Interviewer: The target is a DUF2158 domain-containing protein from Aeromonas, possibly just one domain of it: MGRRLGGRMKVGEAVKLKGGGPSMTILIVDEVSAECLWFTSDYQLQRATFPLAVLDLVKKEIPYTPPKPGLSRTL

The starting nanobody, numbered sequentially along its chain, is: EVQLVESGGGLVQAGGSLRLSCAASGRTSSIASMGWFRQAPGKERTFVARIWFSDGSTYYADSVKGRFTISRDNAKNTVYLQMNSLKPEDTAIYYCAAIVRLPGFRQERYWGQGTQVTVSS

Backbone model:
């Protein structure tokens, strides 16, 4: 069973540096690099470019998937 | 609304050098980056190099790192690809590309017509 999705970074996605740092938004992206935006704690807009190799997607919390009901009704 | 014109391709012997140029015209103020791609016969178009206009950062494919250099003339909206230590596997059509900012966090890519680079052994 193959992967469900490729791990491509896209415009609008949230990313962070692999070494740590603030969550950033991808503004422009190409095959190997991205321009990202973020705000400092005092709300100053920052912009910089990064190689994709040093970025991780900031994972959204996956909505809780409850245990399967049904066959386990032998409570 | 951005036009890109490449020049500087040609035939060169292995170990030689070429310099490609790409001139941008039209609505150039919206350009975020320019770069180079290449396509060998029967292969997909692949990334070679890019320069970002916002901070001057450059990025290279591993296969060309240390041999190729991308640079920009800000006054002329022109980027260059200096190709040194050329190898037969560098033979391809080289395309200039620009990424343009669009409203609403969108982008659009423009391509030049391509210029042939042939490296003979």
């Amino acid at each position: 069973m193959g992967r469900r999705l490729g791990g491509r970074m896209k415009v609008g996605e949230a990313v962070k540096l692999k070494g740590g740092g603030p969550s950033m938004t991808i503004l422009i992206v190409d095959e190997v690099s991205a321009e990202c935006l973020w705000f400092t704690s005092d709300y100053q807009l920052q912009r910089a470019t990064f190689p994709l190799a040093v970025l991780d997607l900031v994972k959204k919390e996956i909505p809780y998937t409850p245990p399967k009901p049904g066959l386990s009704r032998t409570l | 609304e951005v036009q890109l014109v490449e020049s500087g391709g040609g035939l060169v012997q292995a170990g030689g050098s070429l310099r490609l140029s790409c001139a941008a015209s039209g609505r150039t103020s919206s350009i975020a980056s320019m770069g180079w791609f290449r396509q060998a016969p029967g292969k997909e178009r692949t990334f070679v190099a890019r320069i970002w206009f916002s901070d001057g950062s450059t990025y290279y494919a591993d296969s060309v790192k240390g041999r190729f250099t991308i640079s920009r003339d800000n006054a002329k909206n022109t980027v260059y690809l200096q190709m040194n230590s050329l190898k037969p596997e560098d033979t391809a059509i080289y395309y200039c590309a620009a990424i343009v900012r669009l409203p609403g966090f969108r982008q659009e890519r423009y391509w030049g017509q391509g210029t042939q680079v042939t490296v003979s052994s």

Designer: All structures and outcomes here are computed predictions, with nothing measured in a lab.

Interviewer: The first candidate is I99D+R101S, in CDR3. How does it fare?

Designer: It is expected to be a weaker binder. In the parent, both residues rest on the target's I28, with I99 also against target D30 and R101 forming a salt bridge to target E35. The candidate cannot be placed reliably. Bringing an acid near D30 and removing the bridge could each hurt.

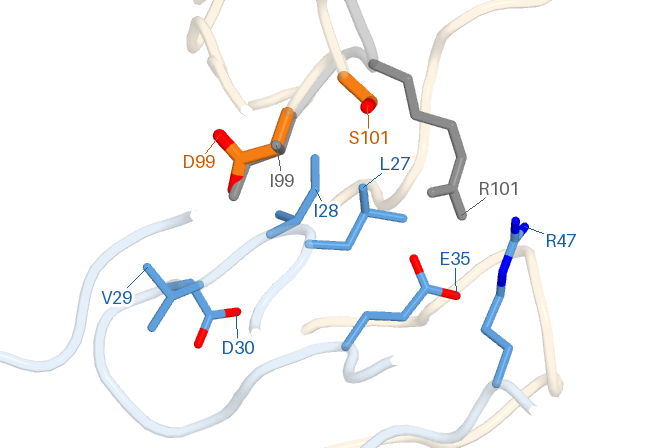
I99D+R101S near target I28, D30 and E35, with old side chains gray, new ones orange and target residues blue. Dashes in these pictures mark polar contacts in a single prediction; only those that persist from model to model count as bonds in the text.

Interviewer: What about Q107E+R109A, further along CDR3?

Designer: This too is predicted to be a weaker binder, with an uncertain pose. The parent's Q107 lies against target V11 and I28 and hydrogen-bonds to the V29 backbone, while its R109 pairs with target E31. Both substitutions make the loop more negative, which may suit this acidic surface poorly.

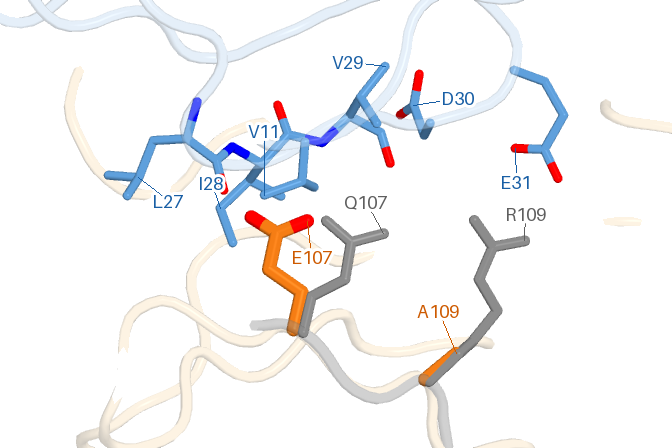
Q107E+R109A overlaid on the parent's pose, near target V11, V29 and E31.

Interviewer: And D55E+R101N?

Designer: A weaker binder is expected, and no dependable complex emerges. D55, in CDR2, hydrogen-bonds to the target's T49, and a longer glutamate might overshoot it. Asparagine at 101 cannot form a salt bridge to target E35. Either could be responsible.

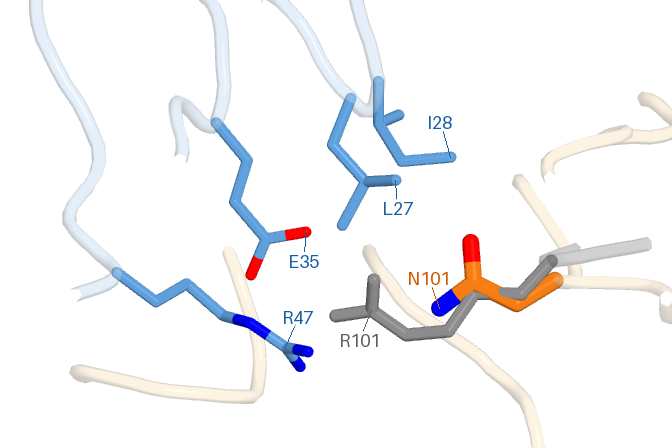
R101N overlaid on the parent's pose, near target I28, E35 and R47.

Interviewer: What does R106K do in CDR3?

Designer: Predicted binding is about the same. The arginine only grazes target I28, and the lysine only grazes target V11. A swap that keeps the charge at the interface's edge seems to matter little, and the parent stays.

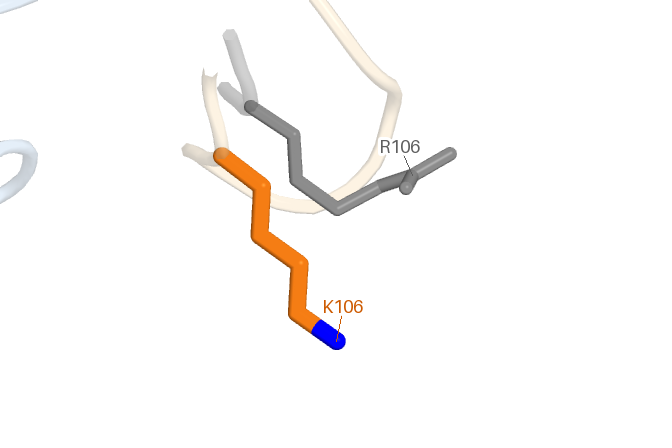
R106K, with no target residue close enough to be drawn.

Interviewer: How about Y59L+Q107L?

Designer: That is expected to be a weaker binder, without a trustworthy pose. Y59, in CDR2, lies against the target's S33, F50 and P51 and hydrogen-bonds to its T49. Leucine side chains can make neither that bond nor Q107's bond to target V29, though the two effects cannot be separated.

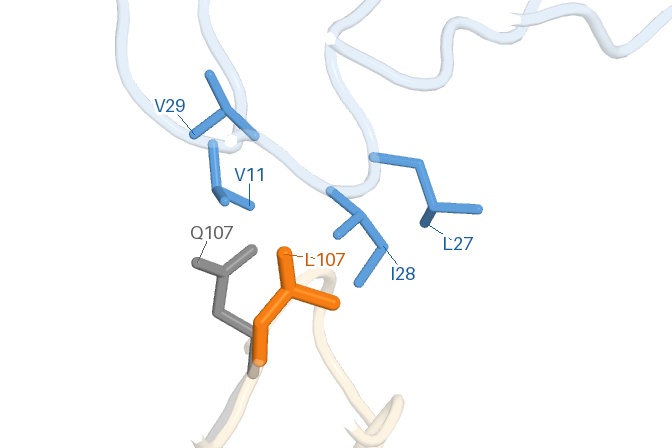
Q107L overlaid on the parent's pose, near target V11, I28 and V29.

Interviewer: And Y59P alone?

Designer: It should bind about as well as the parent, by prediction, and is not kept. Proline gives up the tyrosine's packing and hydrogen bond and merely brushes target V32 and S33. The contacts don't explain why that costs so little.

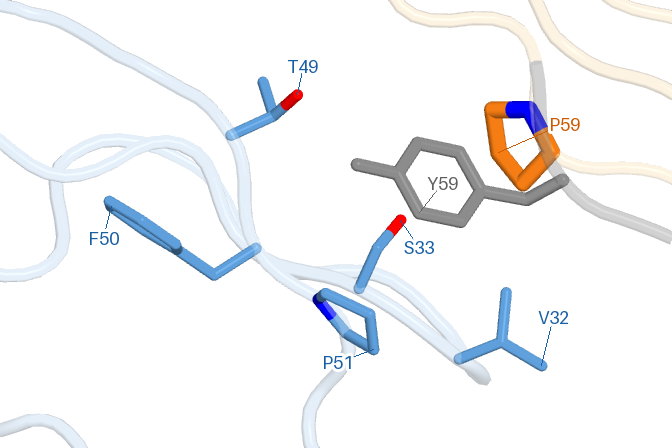
Y59P near target S33, T49, F50 and P51.

Interviewer: What happens with Q107T?

Designer: Little change in binding is expected. The shorter threonine still meets target I28 but loses V11 and the V29 backbone bond. Meanwhile, the binder's Y59 gains a hydrogen bond to the backbone of target F50, perhaps compensating. The parent keeps Q107.

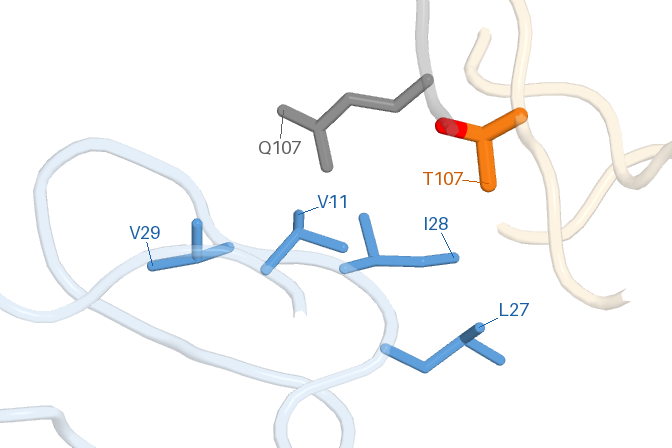
Q107T near target V11, I28 and V29.

Interviewer: Next is R50H, in CDR2.

Designer: The prediction is a weaker binder whose position on the target is unclear. R50 forms salt bridges with the target's D30 and E31. Histidine is shorter and mostly neutral, so it probably gives those up with nothing in return.

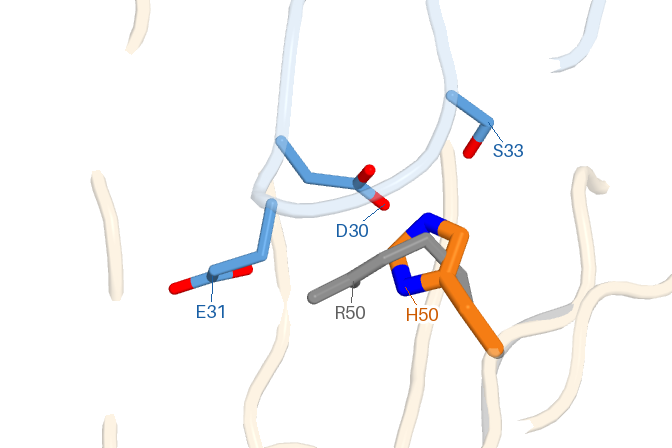
R50H overlaid on the parent's pose, near target D30 and E31.

Interviewer: And R50N?

Designer: Again a weaker binder is expected, with no reliable pose. Asparagine can hydrogen-bond, but it lacks arginine's reach and charge. With the rest of this parent unchanged, it apparently cannot replace the pairing with target D30 and E31.

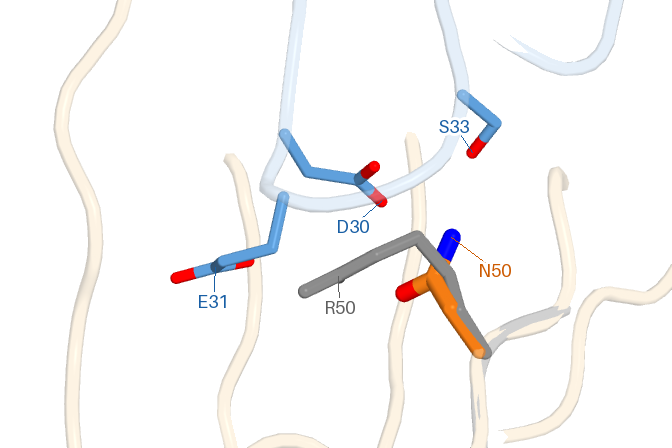
R50N overlaid on the parent's pose, near target D30, E31 and S33.

Interviewer: What about R109M?

Designer: It is expected to be a weaker binder, and its placement is uncertain. Methionine keeps much of arginine's length but has no charge to offer target E31. Together with the earlier candidate containing R109A, this suggests the salt bridge matters.

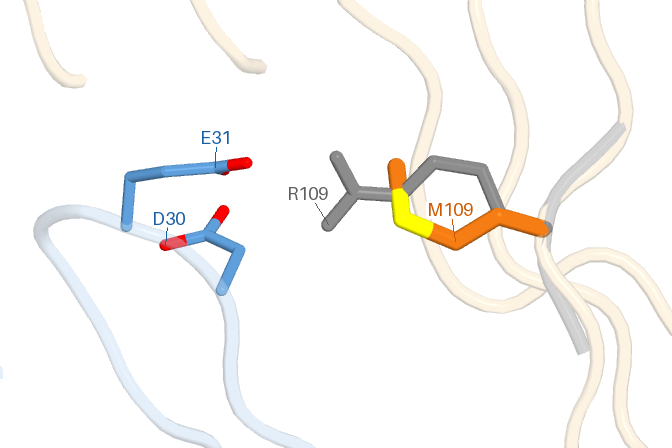
R109M overlaid on the parent's pose, near target D30 and E31.

Interviewer: How does I99W fare?

Designer: A weaker binder is predicted, with no convincing arrangement of the two proteins. The isoleucine fits against target I28 and D30. Tryptophan is also hydrophobic, but its broad, rigid rings may be too bulky there.

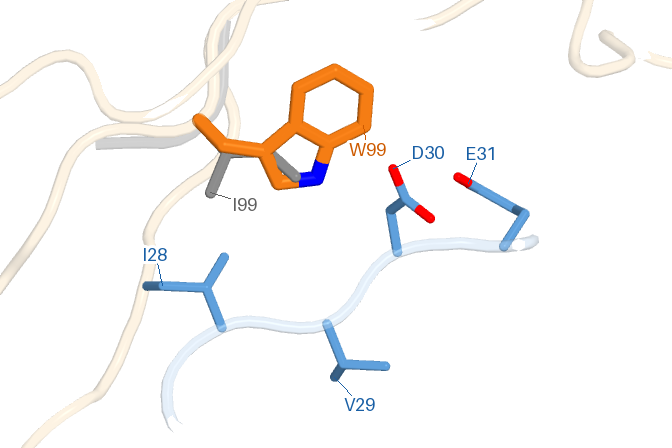
I99W overlaid on the parent's pose, near target I28 and D30.

Interviewer: Now R50T+W52Y, both in CDR2.

Designer: This is expected to be a much stronger binder, and it becomes the parent. T50 gives up the salt bridges and only skims target D30 and S33. Y52 keeps most of the tryptophan's packing, on target I28, S33, E35 and T49, and hydrogen-bonds to the S33 backbone as well as its side chain.

Elsewhere, the binder's Y59 settles against target T49 and adds bonds to the T49 and F50 backbone. Its D55 loses some contact with T49, and its Q107 leaves target I28.

Interviewer: Which substitution is responsible?

Designer: Neither appears alone, so neither can take the credit. Together, the smaller side chains may let CDR2 sit better on the target's strands. R50's salt bridges are evidently dispensable in this combination.

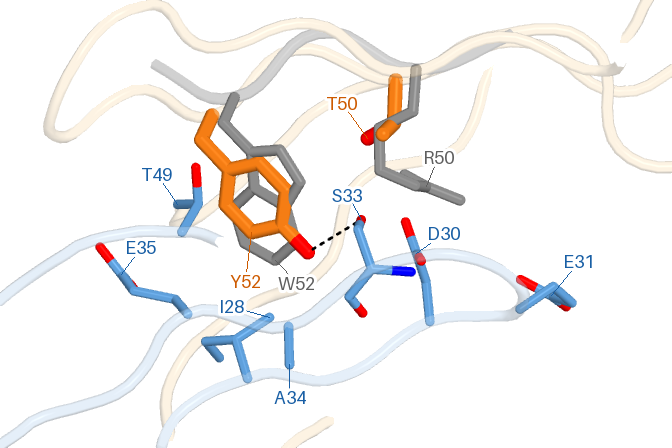
R50T+W52Y near target D30, E31, S33, E35 and T49.

Interviewer: On that parent, what does Y59F do?

Designer: It is expected to be a much weaker binder, lacking a credible pose. Phenylalanine removes only the hydroxyl, so the tyrosine's hydrogen bonding around target T49 and F50 is the likely loss. Proline was tolerated in the earlier parent, so this dependence may be particular to the new fit.

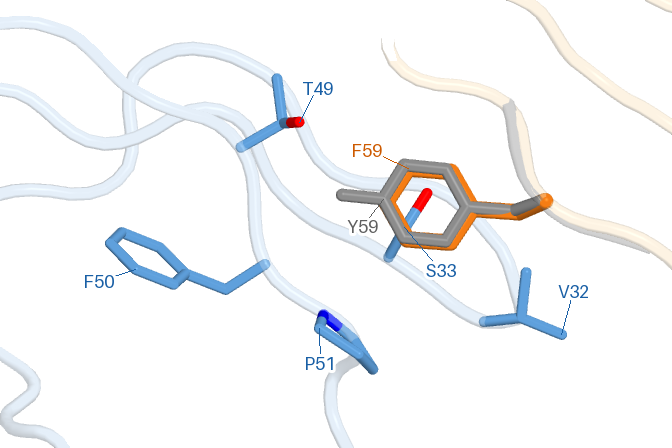
Y59F overlaid on the parent's pose, near target T49, F50 and P51.

Interviewer: And I99M?

Designer: A stronger binder is predicted, and M99 is carried forward. Both side chains rest on target I28, so the contacts alone don't explain the gain. Flexible, unbranched methionine may follow that surface more closely, without tryptophan's bulk.

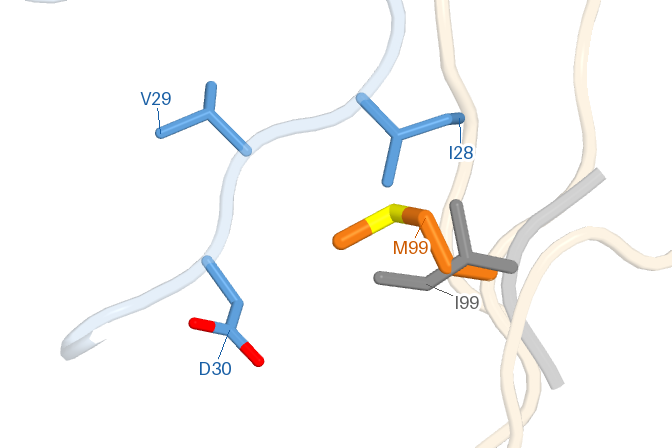
I99M near target I28, V29 and D30.

Interviewer: What about D55N?

Designer: This is expected to be a stronger binder and becomes the parent. Asparagine keeps the hydrogen bond to target T49, and the binder's R101 gains contact with target L27. Shedding a negative charge while keeping the shape may help against a largely acidic site.

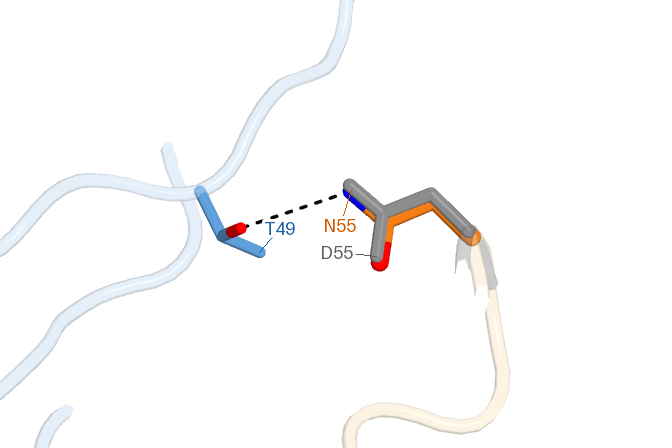
D55N beside target T49.

Interviewer: How does M99A compare?

Designer: It is expected to be a much weaker binder. Alanine still touches target I28, and the binder's Q107 regains contact there. However, Y59 loses its bond to the target's T49 backbone, and R101 slips off target L27. A methyl group probably fills too little space to steady the neighboring contacts.

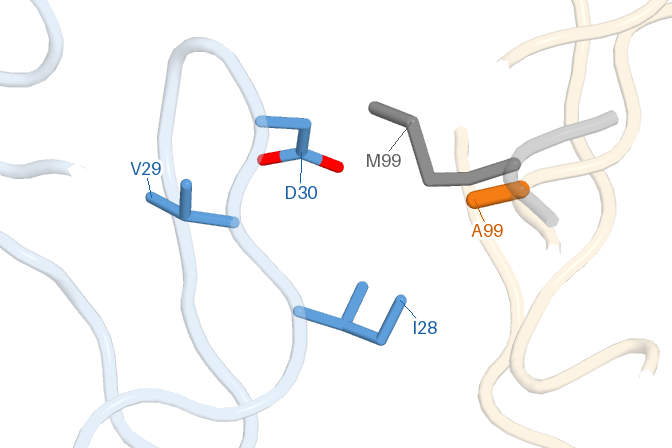
M99A near target I28, V29 and D30.

Interviewer: And V100F, next door in CDR3?

Designer: Predicted binding is essentially unchanged, so V100 stays. Valine and phenylalanine both make only glancing contact with target I28, so the larger ring seems to find nothing more to cover.

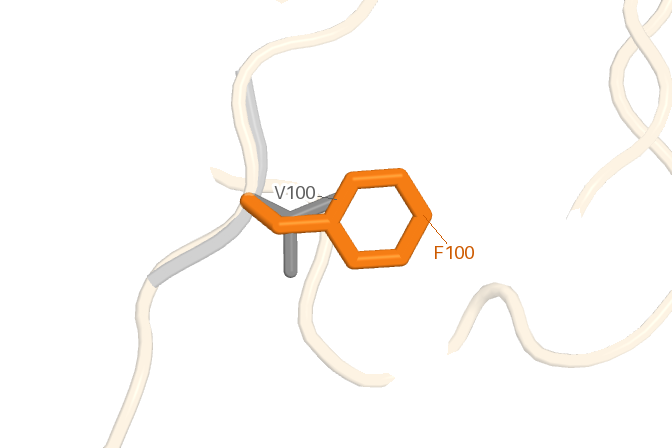
V100F, with no target residue close enough to be drawn.

Interviewer: Which design comes out best overall?

Designer: The one carrying R50T+W52Y+D55N+I99M, which has a confidently modelled interface and is expected to be a much stronger binder than the start. Its sequence is: EVQLVESGGGLVQAGGSLRLSCAASGRTSSIASMGWFRQAPGKERTFVATIYFSNGSTYYADSVKGRFTISRDNAKNTVYLQMNSLKPEDTAIYYCAAMVRLPGFRQERYWGQGTQVTVSS

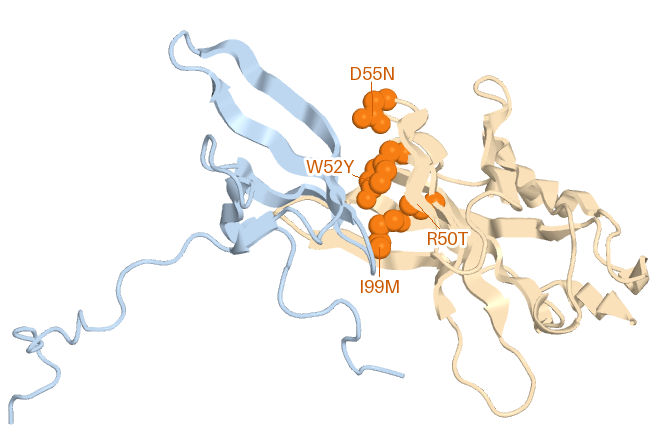
The final complex, with the target pale blue, the binder pale orange and side chains that differ from the start as orange spheres.

Interviewer: What does this target want from a binder?

Designer: The predictions favor hydrophobic cover for the target's I28 and hydrogen bonds along its strands. In CDR2, that means Y52, together with T50, at target S33, and Y59 with its hydroxyl at target T49 and F50. Neutral N55 is preferred to aspartate at T49. The binder's S54 and S57 add bonds to target E35 and T49, and its framework F37 and F47 lie against target E31 and V32, though none of these was varied.

In CDR3, the predictions favor a medium-sized, flexible hydrophobic residue such as methionine at 99, and a positive charge at 109 facing target E31. R101 and Q107 also touch the target, but their value is less certain: R101 changed only in pairs, and threonine is tolerated at 107. Positions 100 and 106 seem to matter little.

The predictions argue against very small or very bulky residues at 99, neutralizing 109, removing Y59's hydroxyl, and putting histidine or asparagine at 50 without other changes. New acidic residues in CDR3 also look risky, although they appeared only alongside other substitutions.